# Mutating a minibinder against a bacterial sialidase domain protein

The starting design is a 71-residue minibinder that lays a short strand and two helices against its target, a bacterial sialidase domain-containing protein. Every structure and binding effect here is predicted by computation, not measured in an experiment.

Target sequence: MIVGLYSDGFDFATAIYSDDLGKNWTMSEPMVGGGNIQPSFARKKNGTLVAYMRDNGPAPKRVHVAESTDLGKTWGKVHDHPLLPNPGAGLELMNLRDGRFLVIYNDTESGRHNLAVALSEDEGKTFRWKRYLER

Starting design: QSELSSYRLNVKLPKSGLSKEEGFKRFKEFVKKLLKKLNKALKKNPGASVEEIYEILRKAFDKVQKEFEKQ

The predicted pose of the binder on its target:
Amino acid sequence: MIVGLYSDGFDFATAIYSDDLGKNWTMSEPMVGGGNIQPSFARKKNGTLVAYMRDNGPAPKRVHVAESTDLGKTWGKVHDHPLLPNPGAGLELMNLRDGRFLVIYNDTESGRHNLAVALSEDEGKTFRWKRYLER
Amino acid sequence: QSELSSYRLNVKLPKSGLSKEEGFKRFKEFVKKLLKKLNKALKKNPGASVEEIYEILRKAFDKVQKEFEKQ
Repeated sequence: MIVGLYSDGFDFATAIYSDDLGKNWTMSEPMVGGGNIQPSFARKKNGTLVAYMRDNGPAPKRVHVAESTDLGKTWGKVHDHPLLPNPGAGLELMNLRDGRFLVIYNDTESGRHNLAVALSEDEGKTFRWKRYLER
Repeated sequence: QSELSSYRLNVKLPKSGLSKEEGFKRFKEFVKKLLKKLNKALKKNPGASVEEIYEILRKAFDKVQKEFEKQ
């Protein structure tokens, strides 16, 4: 079990996690990058956790990404998603029941328009299905 | 087993102009207090469902947040 924690105005993100089905909770190591906050999570089939984060930092404006191979205890280097822009707005990442990634995000580098829903069948490498909820 | 939804918590730190380092130190203090309250409450509720665990977490978070806002 994992819950994202962040603080507006300080540009950092972390999580609390439980590896015993919610009996005990621990703070993860922070997800350190160039202004990432508001983490949301999906899980790969191999058990790797993926965090997508709002970009509260400078251009280029992209979704920030980190991965954990130890169930959220430690996180790899935060990096830009190569395909998903982020205008400094919150976004949502989740697994569908079949394991596909679903992302809800503003498909733009600035503003809060182009609200889109996108699906990935390859665990976030590509998002071939996309529909706009608002332009 | 684990819930990976959009459930996330915004820790509101004191409104004074803290540096990023001071903010992170205060953030860690908040989370340590939160974990103490949360783990203590979970020991009192050993059969808690996933939904009940998140309710206990939210209550513990709100209590620690109020304590920080008074200081």

Binder residues R8 to N10 form the strand, which pairs with the target's G4 and Y6. The first helix lies across target F12, M27 and W25, and the second covers target V3 and I16. Each mutant is made from the baseline, the best design so far, and compared with it.

## N10Q and L18K

What happens with a longer amide in the strand and a lysine in the following loop? Predicted binding stays about the same. Binder Q10 keeps asparagine's contact with target Y6 and a hydrogen bond to target D8, though the bond to D8's backbone goes. Binder K18 still touches target F10, perhaps because lysine's hydrocarbon stem can stand in for leucine. Neither mutation is kept.

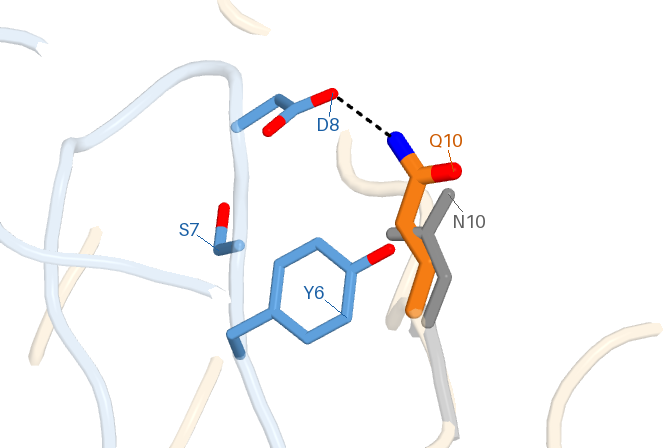
N10Q beside target Y6, S7 and D8, with the old side chain gray, the new one orange and target residues blue. The close-ups each come from a single predicted structure, whose polar contacts are dashed; the text goes by what most predictions agree on, which may be fewer bonds.

## F27K and K28W

Can neighbors in the first helix trade aromatic and charged character? Computed binding drops sharply, and the mutant is discarded. Binder F27 originally nestles among target L5, Y6, S7, F12 and T14, while K28 rests on target M27. The mutant cannot be placed reliably, so its contacts are unknown. Burying a charge in place of the ring is a plausible cause, but the bulky tryptophan may also contribute.

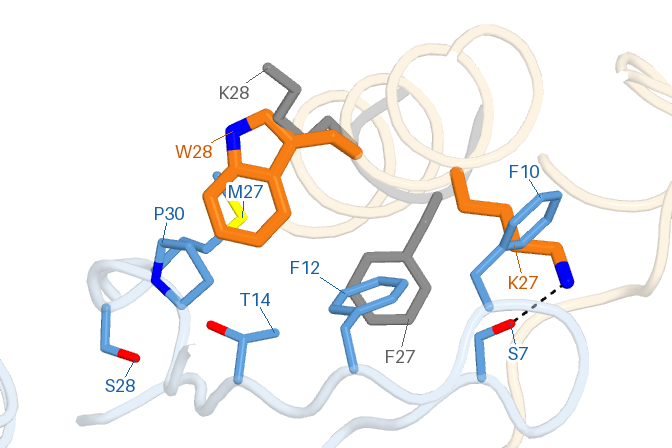
F27K and K28W, with target residues including F12, T14, M27 and P30.

## S5V

Does valine in the N-terminal loop make a difference? The prediction hardly moves. Binder S5 only grazes target F41, and V5 finds no lasting partner, so the added hydrophobic surface seems to go unused. Serine stays.

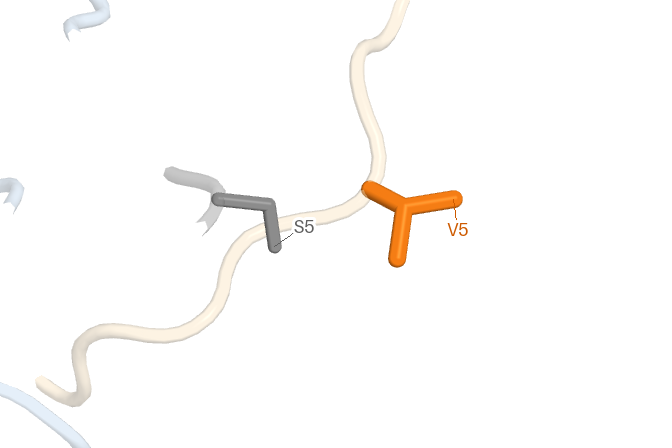
S5V, with the old binder overlaid on the new pose and no target residue near enough to draw.

## G23Y and I53F

What does an extra aromatic ring on each helix do? The mutant is predicted to bind about as tightly as the baseline. Where binder G23 hardly reaches the target, Y23 hydrogen-bonds to target S7 and lies against G9, F10 and F12. Binder F53 keeps isoleucine's contact with target W25 but not G22. Binder L13 also leaves target F10, so gains and losses may cancel. The baseline stands.

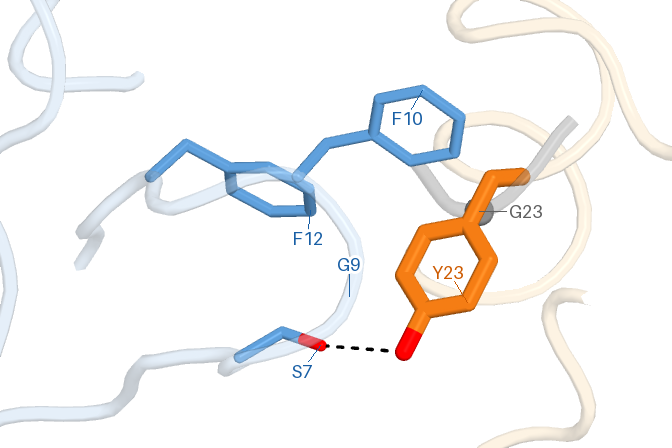
G23Y next to target S7, G9, F10 and F12.

## E3T and L9I

How do two beta-branched side chains fare in the N-terminal loop and strand? Computed binding is essentially level, and neither is adopted. Binder E3 has no stable partner, and T3 merely brushes target M1. Binder I9 does what leucine does, touching target V3 and L5 while its backbone hydrogen-bonds to target G4 and Y6.

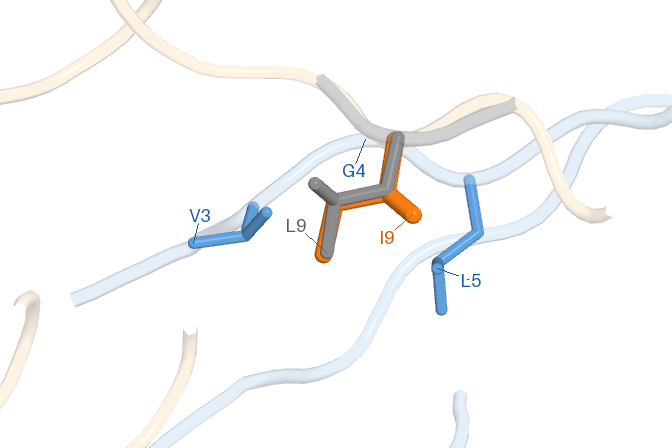
L9I against target V3, G4 and L5.

## L9K and L18N

What if two leucines give way to lysine and asparagine? Predicted binding shows little change, so both leucines remain. Binder K9 loses target V3 but keeps L5 and the bonds to G4 and Y6, and binder N18 still meets target F10. Strand pairing uses backbone atoms, which may explain why position 9 tolerates such a different side chain.

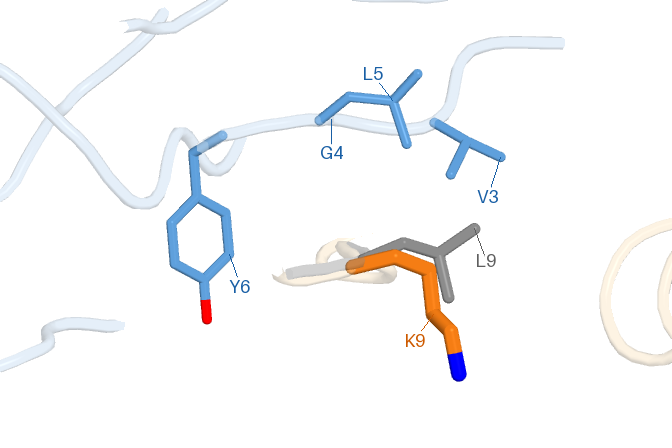
L9K alongside target V3, G4, L5 and Y6.

## S2T

Does one more methyl group near the N-terminus matter? It leaves computed binding about where it is. Neither serine nor threonine at binder position 2 holds a steady contact, and binder R8 slips off target Y6 at no evident cost. The mutation is not kept.

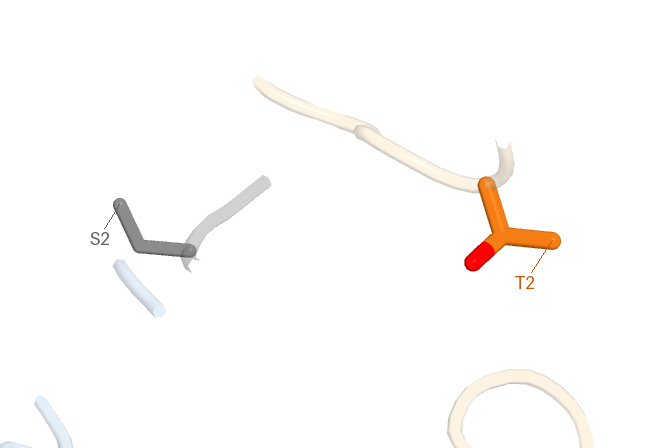
S2T, with the old binder superimposed on the new pose and the target too distant to draw.

## L57Y

How does tyrosine fare in the second helix? This mutant is predicted to bind more weakly, and leucine stays. Binder Y57 touches target V3 and I16, as leucine does, but binder L9 loses target V3 and L5. The larger ring may crowd the neighboring strand, a cost that a new hydrogen bond from binder R8 to target Q38 apparently cannot repay.

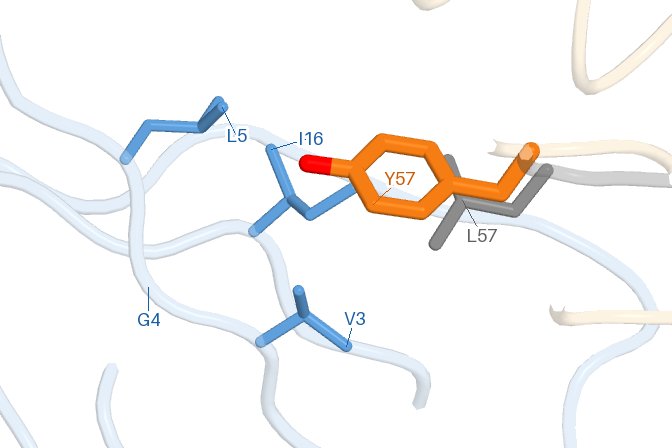
L57Y among target V3, G4, L5 and I16.

## S2M and L4I

What do methionine and isoleucine bring to the N-terminal loop? Computed binding goes up, and this mutant becomes the baseline. Unlike serine, binder M2 reaches target M1, I2, L49 and L71, and its backbone hydrogen-bonds to target R43. Binder I4 keeps leucine's contacts with target F41, A42 and R43 and adds I2. Binder E3 now pairs its backbone with target I2. The pair seems to anchor a loose end on a hydrophobic patch, though their separate shares are unknown.

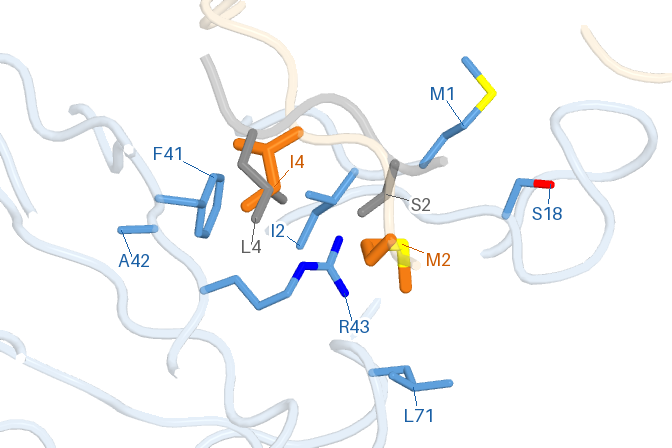
S2M and L4I, with target residues including M1, I2, F41, R43 and L71.

## L18F and L57K

What follows from a ring in the loop and a charge in the second helix? The mutant is predicted to bind much more weakly and is dropped. Binder F18 retains leucine's contact with target F10. Binder K57 keeps target V3 but loses I16, and the nearby I53 and Y54 let go of target M1 and V3, respectively. A charge on this hydrophobic surface is the likelier cause, although L57K is not tested alone.

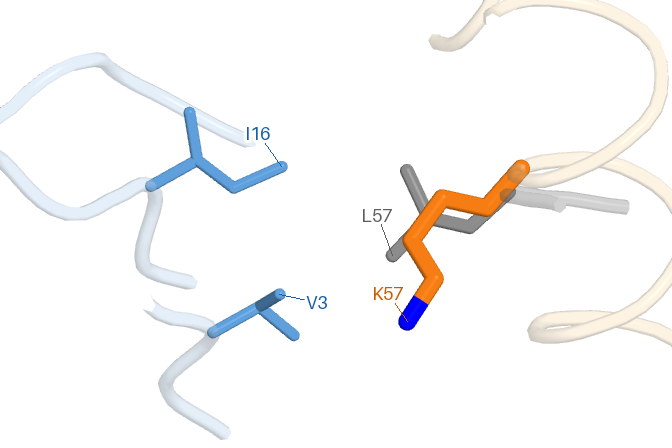
L57K facing target V3 and I16.

## K15M and I53D

Can the loop give up a charge while the second helix gains one? Computed binding goes down, so the baseline holds. Binder M15 adds target F10 to lysine's contact with G9. Binder I53 sits against target M1, G22 and W25, whereas D53 only skims M1, L21 and G22. Losing hydrophobic cover over W25 may outweigh anything methionine adds.

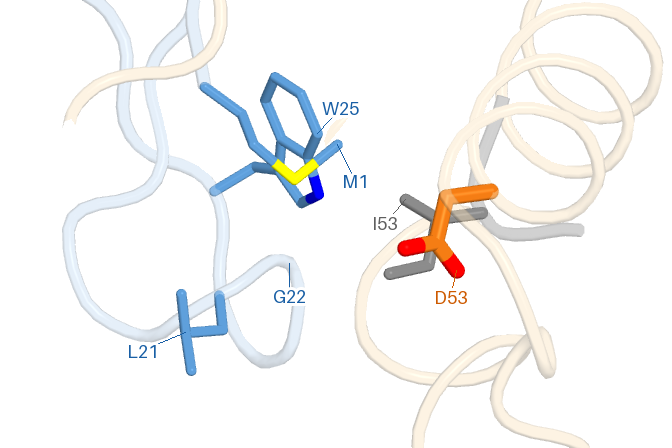
I53D near target M1, L21, G22 and W25.

## S19I and G23Y

How does tyrosine at position 23 behave when paired with isoleucine at 19? Predicted binding falls steeply, and both are rejected. Binder S19 and G23 originally lie near target F10, yet I19 meets target M1 and Y23 meets target L21, while binder N10 loses its bonds to target D8. These distant partners suggest that the binder has shifted. G23Y appears earlier in a neutral pair, so isoleucine, the combination or the changed baseline could be responsible.

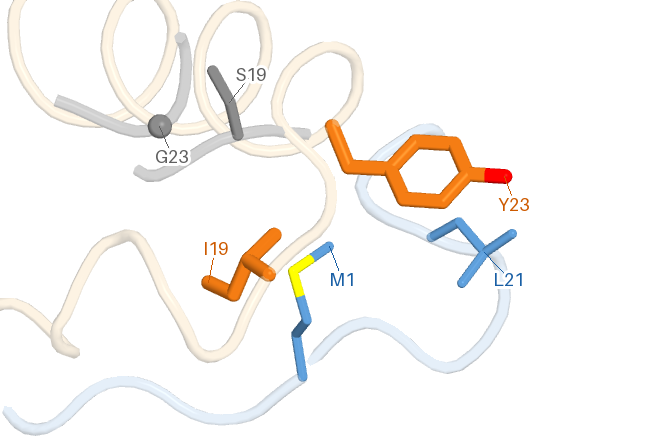
S19I and G23Y with target M1 and L21, the old binder overlaid on the new pose.

## L9F and F24M

What if the strand gains a ring and the first helix loses one? The mutant is predicted to bind more tightly, and both mutations carry forward. In the baseline, binder L9 touches target V3; F9 spans V3 and L5 with strand pairing intact. Binder M24 keeps phenylalanine's contacts with target F12 and P30, while binder K28 gains P30 and F61 gains L5. Fuller coverage of L5 may help, as may methionine's flexibility, but the effects cannot be separated.

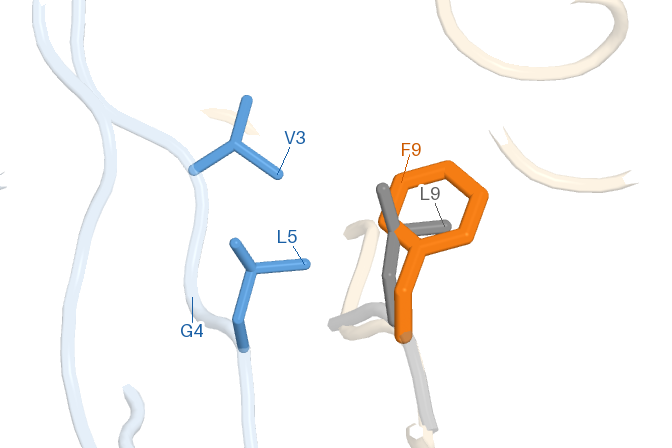
L9F over target V3, G4 and L5.

## E3D and F9W

Do a shorter acid and a larger ring change anything? Computed binding is nearly unchanged, and neither is retained. Binder D3 preserves the contact with target M1 and the backbone bond to I2. Binder W9 covers target V3 and L5 and pairs with G4 and Y6, just as phenylalanine does, so its extra size appears to buy nothing.

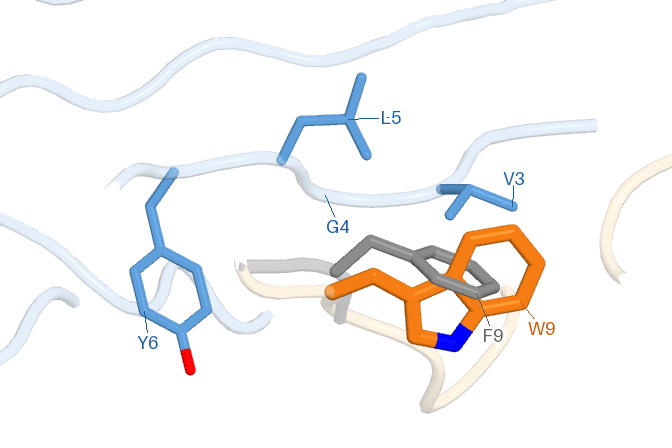
F9W beside target V3, G4, L5 and Y6.

## V31I

What does an extra carbon in the first helix do? It raises computed binding, and V31I joins the baseline. Binder V31 is described by contacts with target L5 and M27, while I31 keeps only M27; binder K20 gains target F12. These contacts do not clearly explain the gain, though isoleucine may fill the space more snugly.

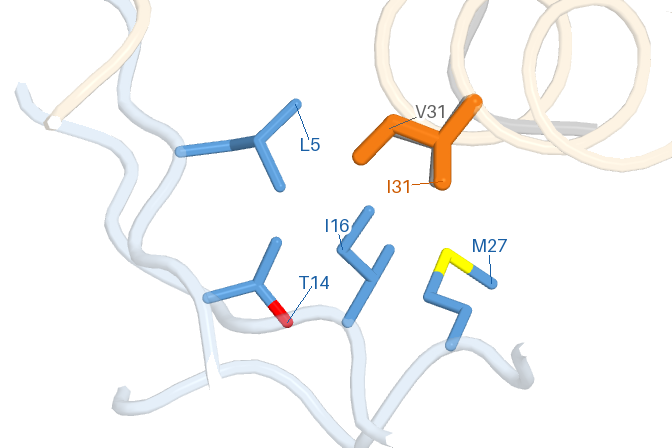
V31I surrounded by target L5, T14, I16 and M27.

## N10T and L35M

How do threonine in the strand and methionine in the first helix fare together? Computed binding goes down markedly, and the baseline is kept. Binder T10 stays against target Y6 and hydrogen-bonds to it, but gives up asparagine's bond to D8. Binder M35 retains target I16, W25 and T26 but loses M27, as does binder K28. Either the missing D8 bond or the loosened hold on M27 could account for the drop.

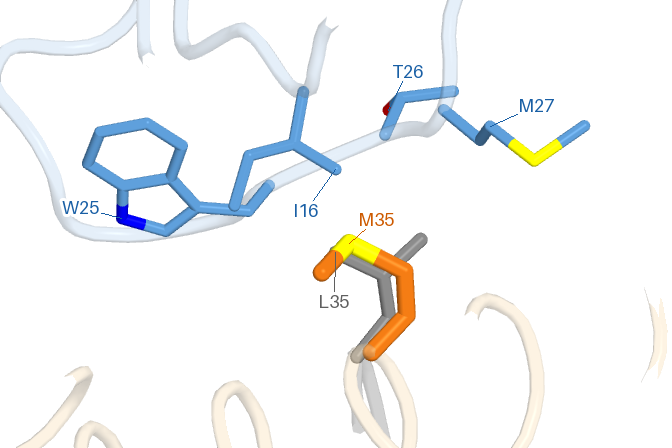
L35M with target I16, W25, T26 and M27.

## The resulting design

The best design carries S2M, L4I, L9F, F24M and V31I. It is predicted to bind much more tightly than the starting design, with a confidently modelled interface.

Final sequence: QMEISSYRFNVKLPKSGLSKEEGMKRFKEFIKKLLKKLNKALKKNPGASVEEIYEILRKAFDKVQKEFEKQ

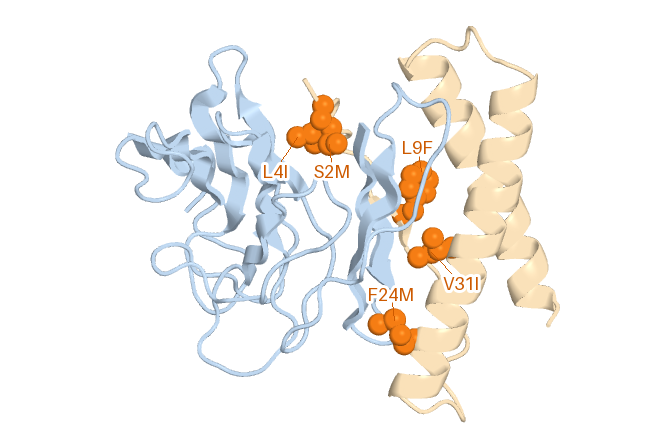
The whole final complex, with the target pale blue, the binder pale orange and side chains that differ from the start as orange spheres.

## What this target wants from a binder

The predictions favor a paired strand flanked by hydrophobic side chains. Binder position 9 bonds through its backbone to target G4 and Y6 and accepts varied side chains, with phenylalanine in the best design. Beside it, binder R8, never mutated, forms a salt bridge with target E92, and an amide at position 10 reaches target D8. At the N-terminus, M2 and I4 together suit the patch around target I2, F41 and L71.

On the binder's first helix, the favored set is M24 and F27 over target F12, I31 against M27, and L35 across I16, W25 and M27. On the second, position 53 appears to need a hydrophobic group over target W25, and position 57 does best with leucine against V3 and I16.

The predictions argue against tyrosine at 57 and, less directly because they come from paired mutations, against charges at 27, 53 and 57. The pairs S19I with G23Y and N10T with L35M are also disfavored. Extra contacts alone do not guarantee tighter predicted binding.